Interviewer: What surface of the target does this antibody Fv cover?

Designer: A mostly helical face of a LysR family helix-turn-helix regulatory protein from Actinomycetes, with acidic and basic residues around a nonpolar patch. Every structure and outcome here is computed, not measured in an assay.

Interviewer: The target sequence is: MTRPSIEQLRIFLAVYRLGSINKAALEIGLSQPTVTAQLRSLEKALGHQLFLRGPRGVRPTAAAEKLADGAGPLVAELEEFLRTAAVEYAG

The starting binder, numbered sequentially along each chain, is: VH: EVKLVESGGDLVKPGGSLKLSCAASGFKVRRYRMSWVRQTPDKRLEWVATIYPFGSATYYPDSVKGRFTISRDNAKNTLYLQMSSLKSEDTAMYYCARVRYGEGQTMNYWGQGTTVTVSS VL: DIELTQSPSSLTVTAGEKVTMSCKSSQSLLDDASDNNYLTWYQQKPGQPPKLLIYWADFRYSGVPDRFTGSGSGRDFTLTISSVQAEDLAVYYCQNGYVESPTFGAGTKLELK

The first round combines heavy-chain Y101R with light-chain D58N and F59L. Is this variant predicted to bind worse than the start, our baseline?

Designer: Yes, far worse. In the baseline, heavy-chain Y101 in CDR-H3 lies against target L13, Y16, A68 and G72. In CDR-L2, light-chain D58 forms a salt bridge with target R56, and light-chain F59 meets target P60. The variant has no reliable pose, and no single swap can be blamed.

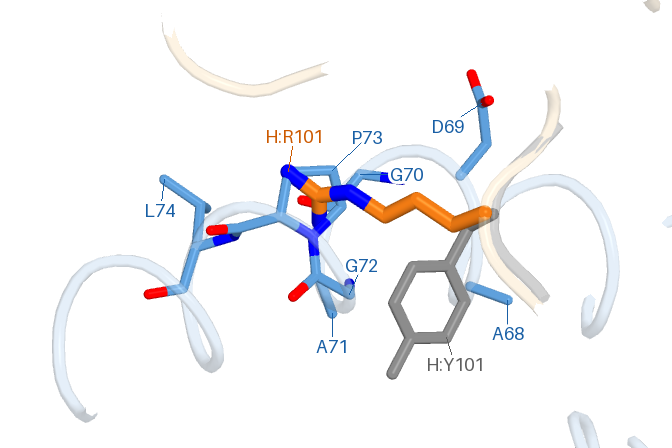
Heavy-chain Y101R is overlaid on the earlier pose near target A68 and G72, with the old side chain gray, the new orange and the target blue. In every panel, a dashed line is a polar contact in that particular model; the description keeps to bonds found in a majority of the models.

Interviewer: With light-chain A33E, is predicted binding tightened or loosened?

Designer: Seemingly neither, so the baseline stays. This CDR-L1 alanine grazes target K23. Glutamate makes a backbone hydrogen bond there, but no salt bridge appears.

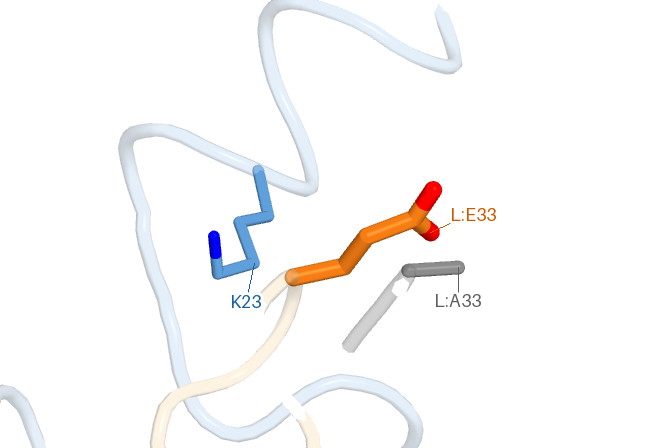
Light-chain A33E is shown beside target K23.

Interviewer: Is modelled binding worse or better with heavy-chain R98K plus light-chain S34G and Y61M?

Designer: Far worse. In the baseline, heavy-chain R98 pairs with target D69, light-chain S34 has a backbone hydrogen bond to target K23, and light-chain Y61 rests on target E65. The variant cannot be placed confidently, so which change matters is unclear.

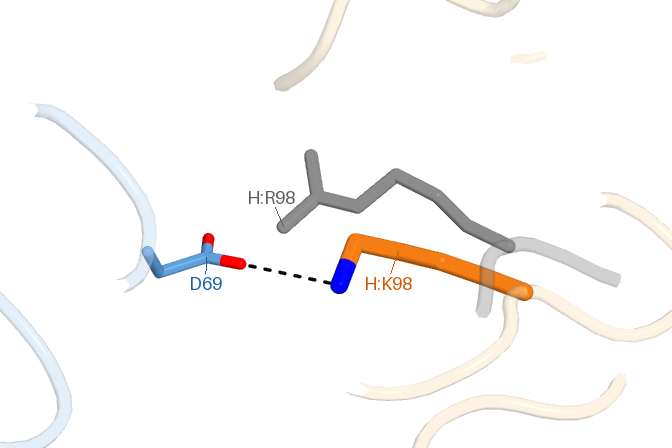
Heavy-chain R98K is shown beside target D69.

Interviewer: Does heavy-chain Y101R with light-chain S34F and Y61W give better predicted affinity?

Designer: No, much poorer, with no dependable pose. The light-chain swaps add bulk beside target K23 and E65, while the arginine puts a charge where a ring meets a largely nonpolar patch. That may be costly, but it is not isolated here.

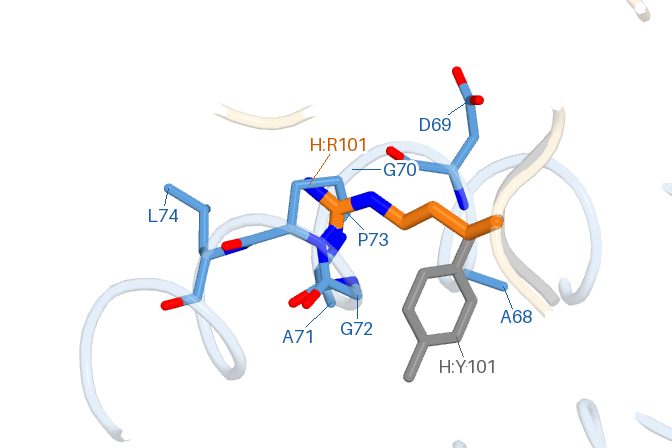
Heavy-chain Y101R is overlaid on the earlier pose near target A68, G72 and P73.

Interviewer: Does light-chain F59L alone make this a weaker binder in the model?

Designer: No, a stronger one, and it becomes the baseline. Phenylalanine contacts target P60, whereas leucine lies against both target R59 and P60, so a branched side chain may fit this strand better. The gain comes even though heavy-chain E103 loses its packing and salt bridge with target R17.

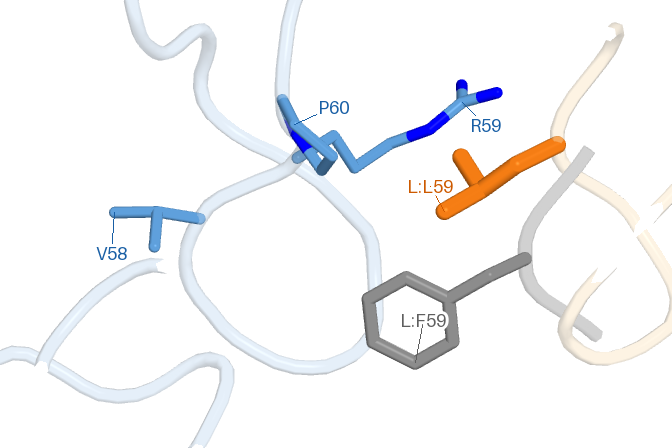
Light-chain F59L is shown with target V58, R59 and P60.

Interviewer: Is the heavy-chain R31K variant expected to bind worse than that baseline?

Designer: Yes, far worse. This CDR-H1 arginine lies along target L74 and E77, forming a salt bridge with the latter. Lysine keeps the charge but yields no trustworthy pose, suggesting that arginine's reach or flat guanidinium group matters.

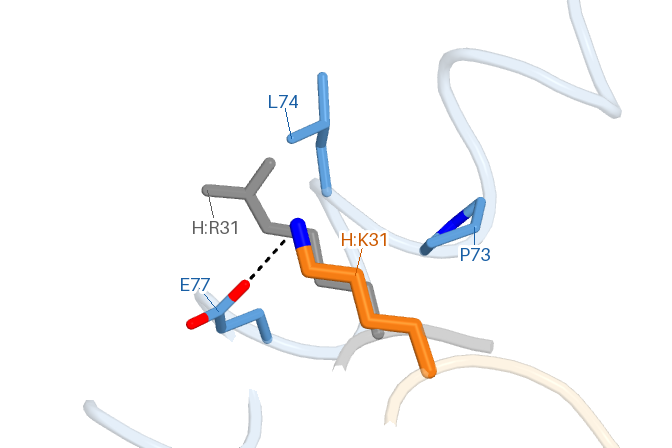
Heavy-chain R31K is shown with target P73, L74 and E77.

Interviewer: With heavy-chain F54L plus light-chain A33I and Y98K, does modelled binding tighten or loosen?

Designer: It loosens, by the look of it. Heavy-chain F54 in CDR-H2 covers target A76, E77 and E80, and leucine no longer reaches the alanine. Light-chain position 33 keeps the backbone bond to target K23 seen in this baseline, and light-chain position 98 has no lasting contact either way. Light-chain S62 also loses a backbone bond to target E65. Losing the ring is one plausible cause.

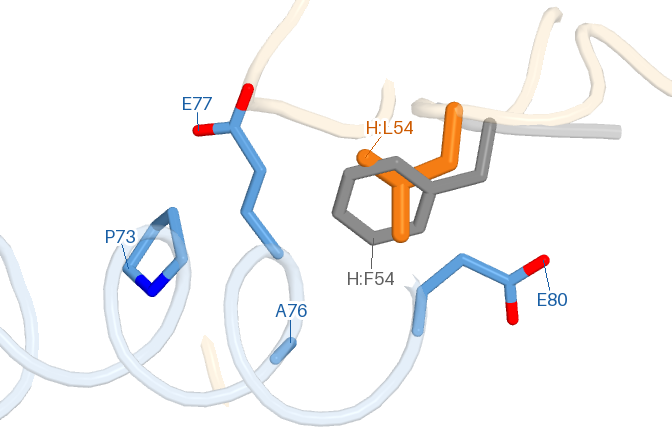
Heavy-chain F54L is shown with target A76, E77 and E80.

Interviewer: Is predicted binding worse or better with heavy-chain R100M and Y101W plus light-chain L59Y?

Designer: Much worse. Methionine cannot reproduce the hydrogen bond from heavy-chain R100 to target Y16, and the other swaps enlarge side chains at the nonpolar patch and beside target R59 and P60. No credible pose emerges to help separate these effects.

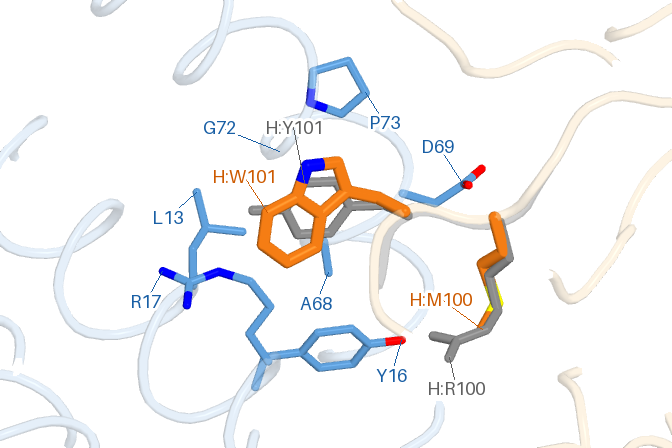
Heavy-chain Y101W and R100M are overlaid on the earlier pose near target L13 and Y16.

Interviewer: Does heavy-chain Y101R with light-chain Y55F and D58E give better computed affinity?

Designer: No, far poorer, and its placement is uncertain. In the baseline, light-chain framework Y55 leans on target E65, and light-chain D58 only skims target R59. Heavy-chain Y101 covers its patch, now including target P73. Every variant with arginine there fares badly, which casts suspicion on it, though other swaps always accompany it.

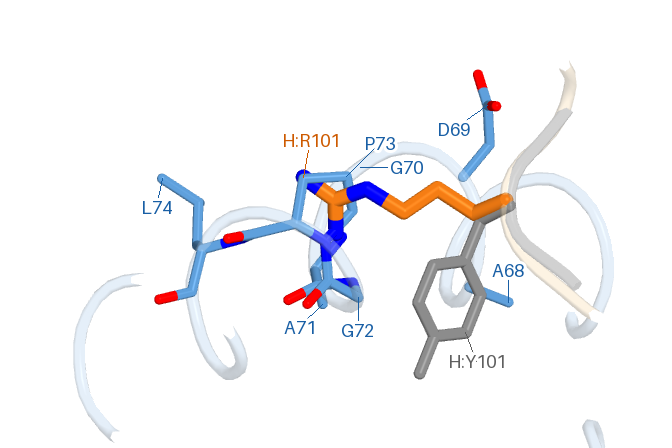
Heavy-chain Y101R is overlaid on the earlier pose along target A68 to L74.

Interviewer: Does light-chain N36R weaken predicted binding?

Designer: No, it strengthens it, and the swap joins the baseline. The CDR-L1 asparagine only brushes target R17, L18 and R56. The longer arginine hydrogen-bonds to the backbone of target Y16 and R17, probably by reaching exposed carbonyl oxygens. Elsewhere, heavy-chain Y101 gains a backbone bond to target D69, while light-chain D35 loses its salt bridge to target K23.

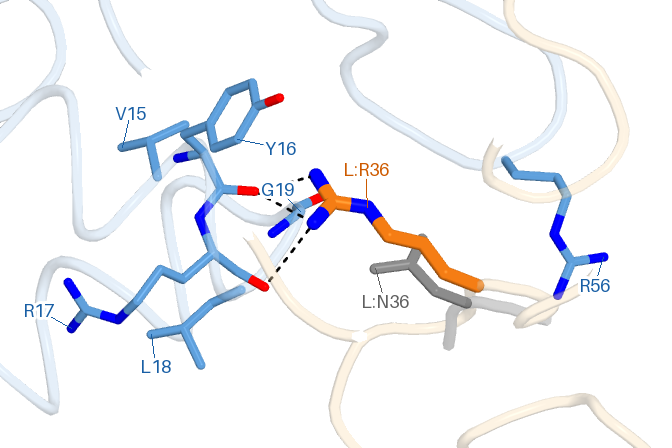
Light-chain N36R is shown with target Y16, R17 and L18.

Interviewer: Is the heavy-chain G102K variant modelled as a worse binder?

Designer: Yes, far worse, with no settled pose. This CDR-H3 glycine hardly contacts target Y16, so lost contacts explain little. There may be no room for lysine, or the loop may need glycine's backbone flexibility.

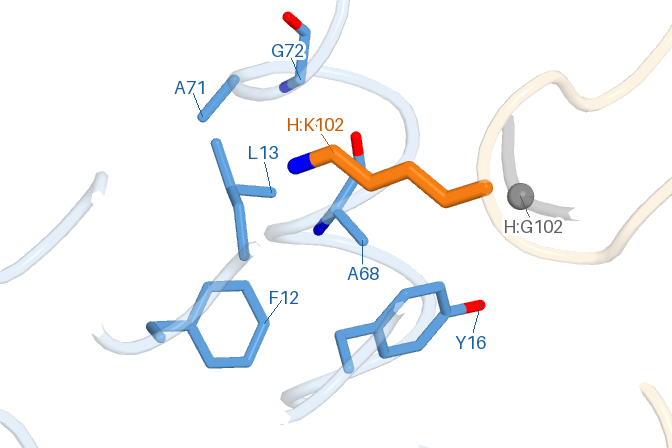
Heavy-chain G102K is overlaid on the earlier pose near target L13, Y16 and A68.

Interviewer: With heavy-chain Y101W and E103P plus light-chain D35G, is binding tightened or loosened?

Designer: Tightened, going by the prediction, and all three are carried forward. Tryptophan keeps tyrosine's contacts while offering a larger ring. Proline settles against target R17, where the glutamate no longer holds a stable contact. Glycine gives up the salt bridge from light-chain D35 to target R56. Better packing may outweigh that loss, but no swap earns the credit alone.

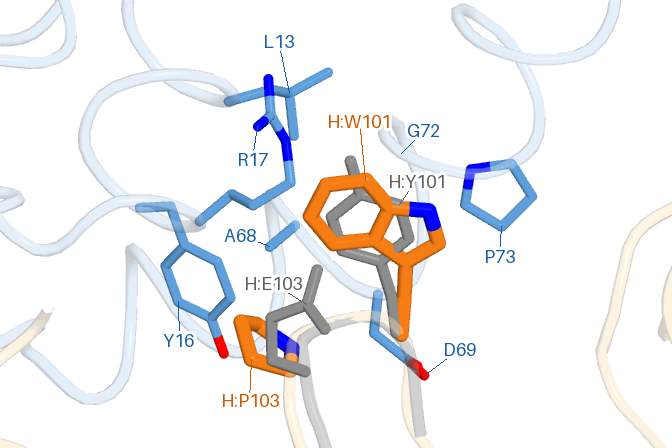
Heavy-chain Y101W and E103P are shown with target L13, Y16, R17 and P73.

Interviewer: Is computed binding worse or better with heavy-chain F54L and G102K plus light-chain G35N?

Designer: Far worse, without a reliable pose. The swaps shrink the side chain over target A76, E77 and E80 and replace glycines near target Y16 and R56. Heavy-chain G102K is the leading suspect, given its earlier result alone.

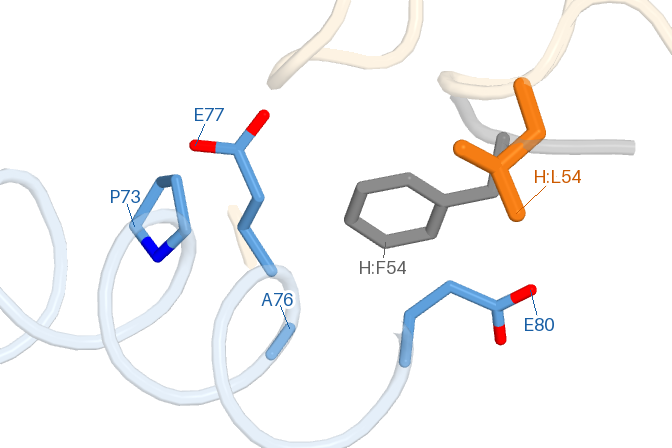
Heavy-chain F54L is overlaid on the earlier pose near target A76, E77 and E80.

Interviewer: Does light-chain A33E give better predicted affinity on this baseline?

Designer: No, about equal, so alanine stays. Both residues make a backbone hydrogen bond with target K23, which may explain why the side chain matters little.

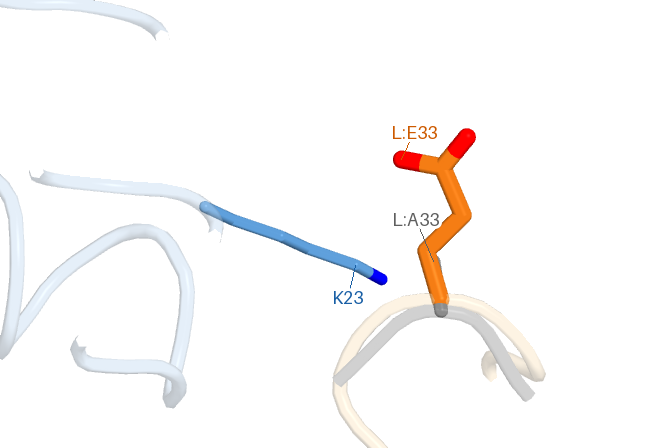
Light-chain A33E is shown next to target K23.

Interviewer: Does heavy-chain G102K alone make this baseline a weaker binder?

Designer: Yes, much weaker in the prediction. Glycine again just grazes target Y16, and lysine again leaves no convincing pose. The apparent need for a small or flexible residue persists with both neighbours changed.

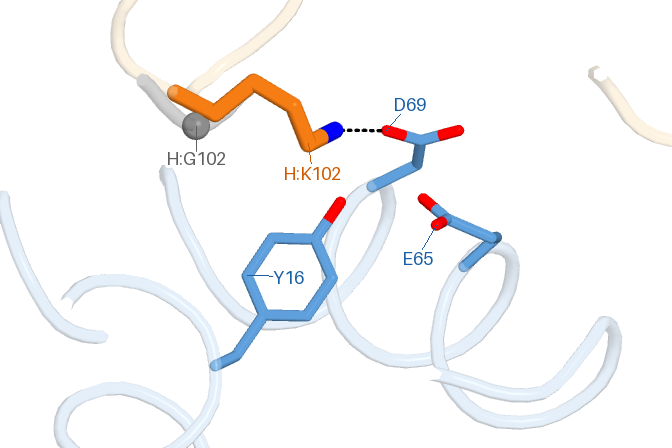
Heavy-chain G102K is shown with target Y16, E65 and D69.

Interviewer: Is the light-chain G35N variant predicted to bind worse?

Designer: No, it is about equivalent, and glycine stays. Asparagine rests against target R56, which glycine only skims, but the added contact brings no clear benefit.

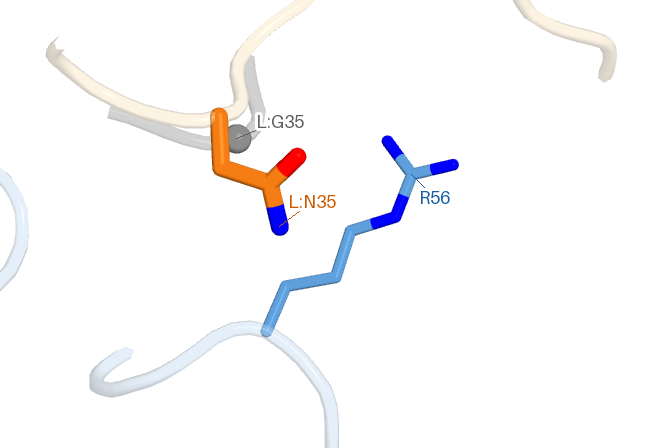
Light-chain G35N is shown beside target R56.

Interviewer: Which design comes out best overall?

Designer: The one carrying heavy-chain Y101W and E103P with light-chain D35G, N36R and F59L. It is predicted to bind far better than the start, with moderate confidence in its interface.

Its sequence is: VH: EVKLVESGGDLVKPGGSLKLSCAASGFKVRRYRMSWVRQTPDKRLEWVATIYPFGSATYYPDSVKGRFTISRDNAKNTLYLQMSSLKSEDTAMYYCARVRWGPGQTMNYWGQGTTVTVSS VL: DIELTQSPSSLTVTAGEKVTMSCKSSQSLLDDASGRNYLTWYQQKPGQPPKLLIYWADLRYSGVPDRFTGSGSGRDFTLTISSVQAEDLAVYYCQNGYVESPTFGAGTKLELK

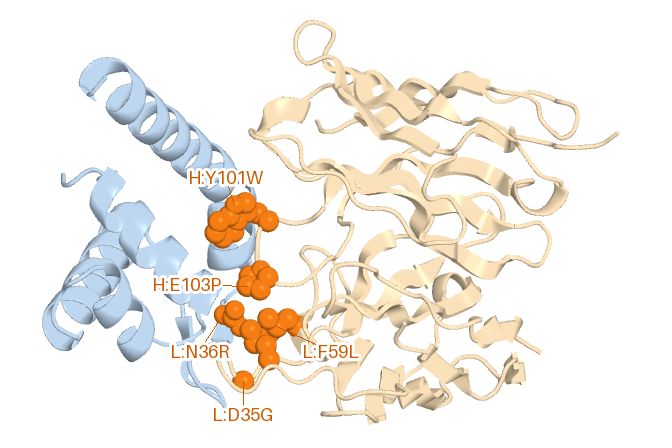
The final complex shows the target in pale blue and the binder in pale orange, with side chains that differ from the start as orange spheres.

Interviewer: So what does this target want from a binder?

Designer: The predictions favor an aromatic ring at heavy-chain 101 over target L13, Y16, A68, G72 and P73, followed by glycine at heavy-chain 102. Tryptophan there at 101 and proline at heavy-chain 103, against target R17, are supported only as part of a combination.

Heavy-chain arginines meet the target's acidic residues: R30 and R31 pair with target E77, R98 with target D69, and R100 with target E65, though only heavy-chain R31 is changed in isolation. Heavy-chain F54 adds a ring over target A76, E77 and E80.

The clearest predicted gains come from arginine at light-chain 36, reaching the target backbone, and leucine at light-chain 59, against the strand. Light-chain 33 and 35 appear tolerant. The predictions argue against lysine at heavy-chain 31 or 102 and, less conclusively, against arginine at heavy-chain 101 or leucine at heavy-chain 54.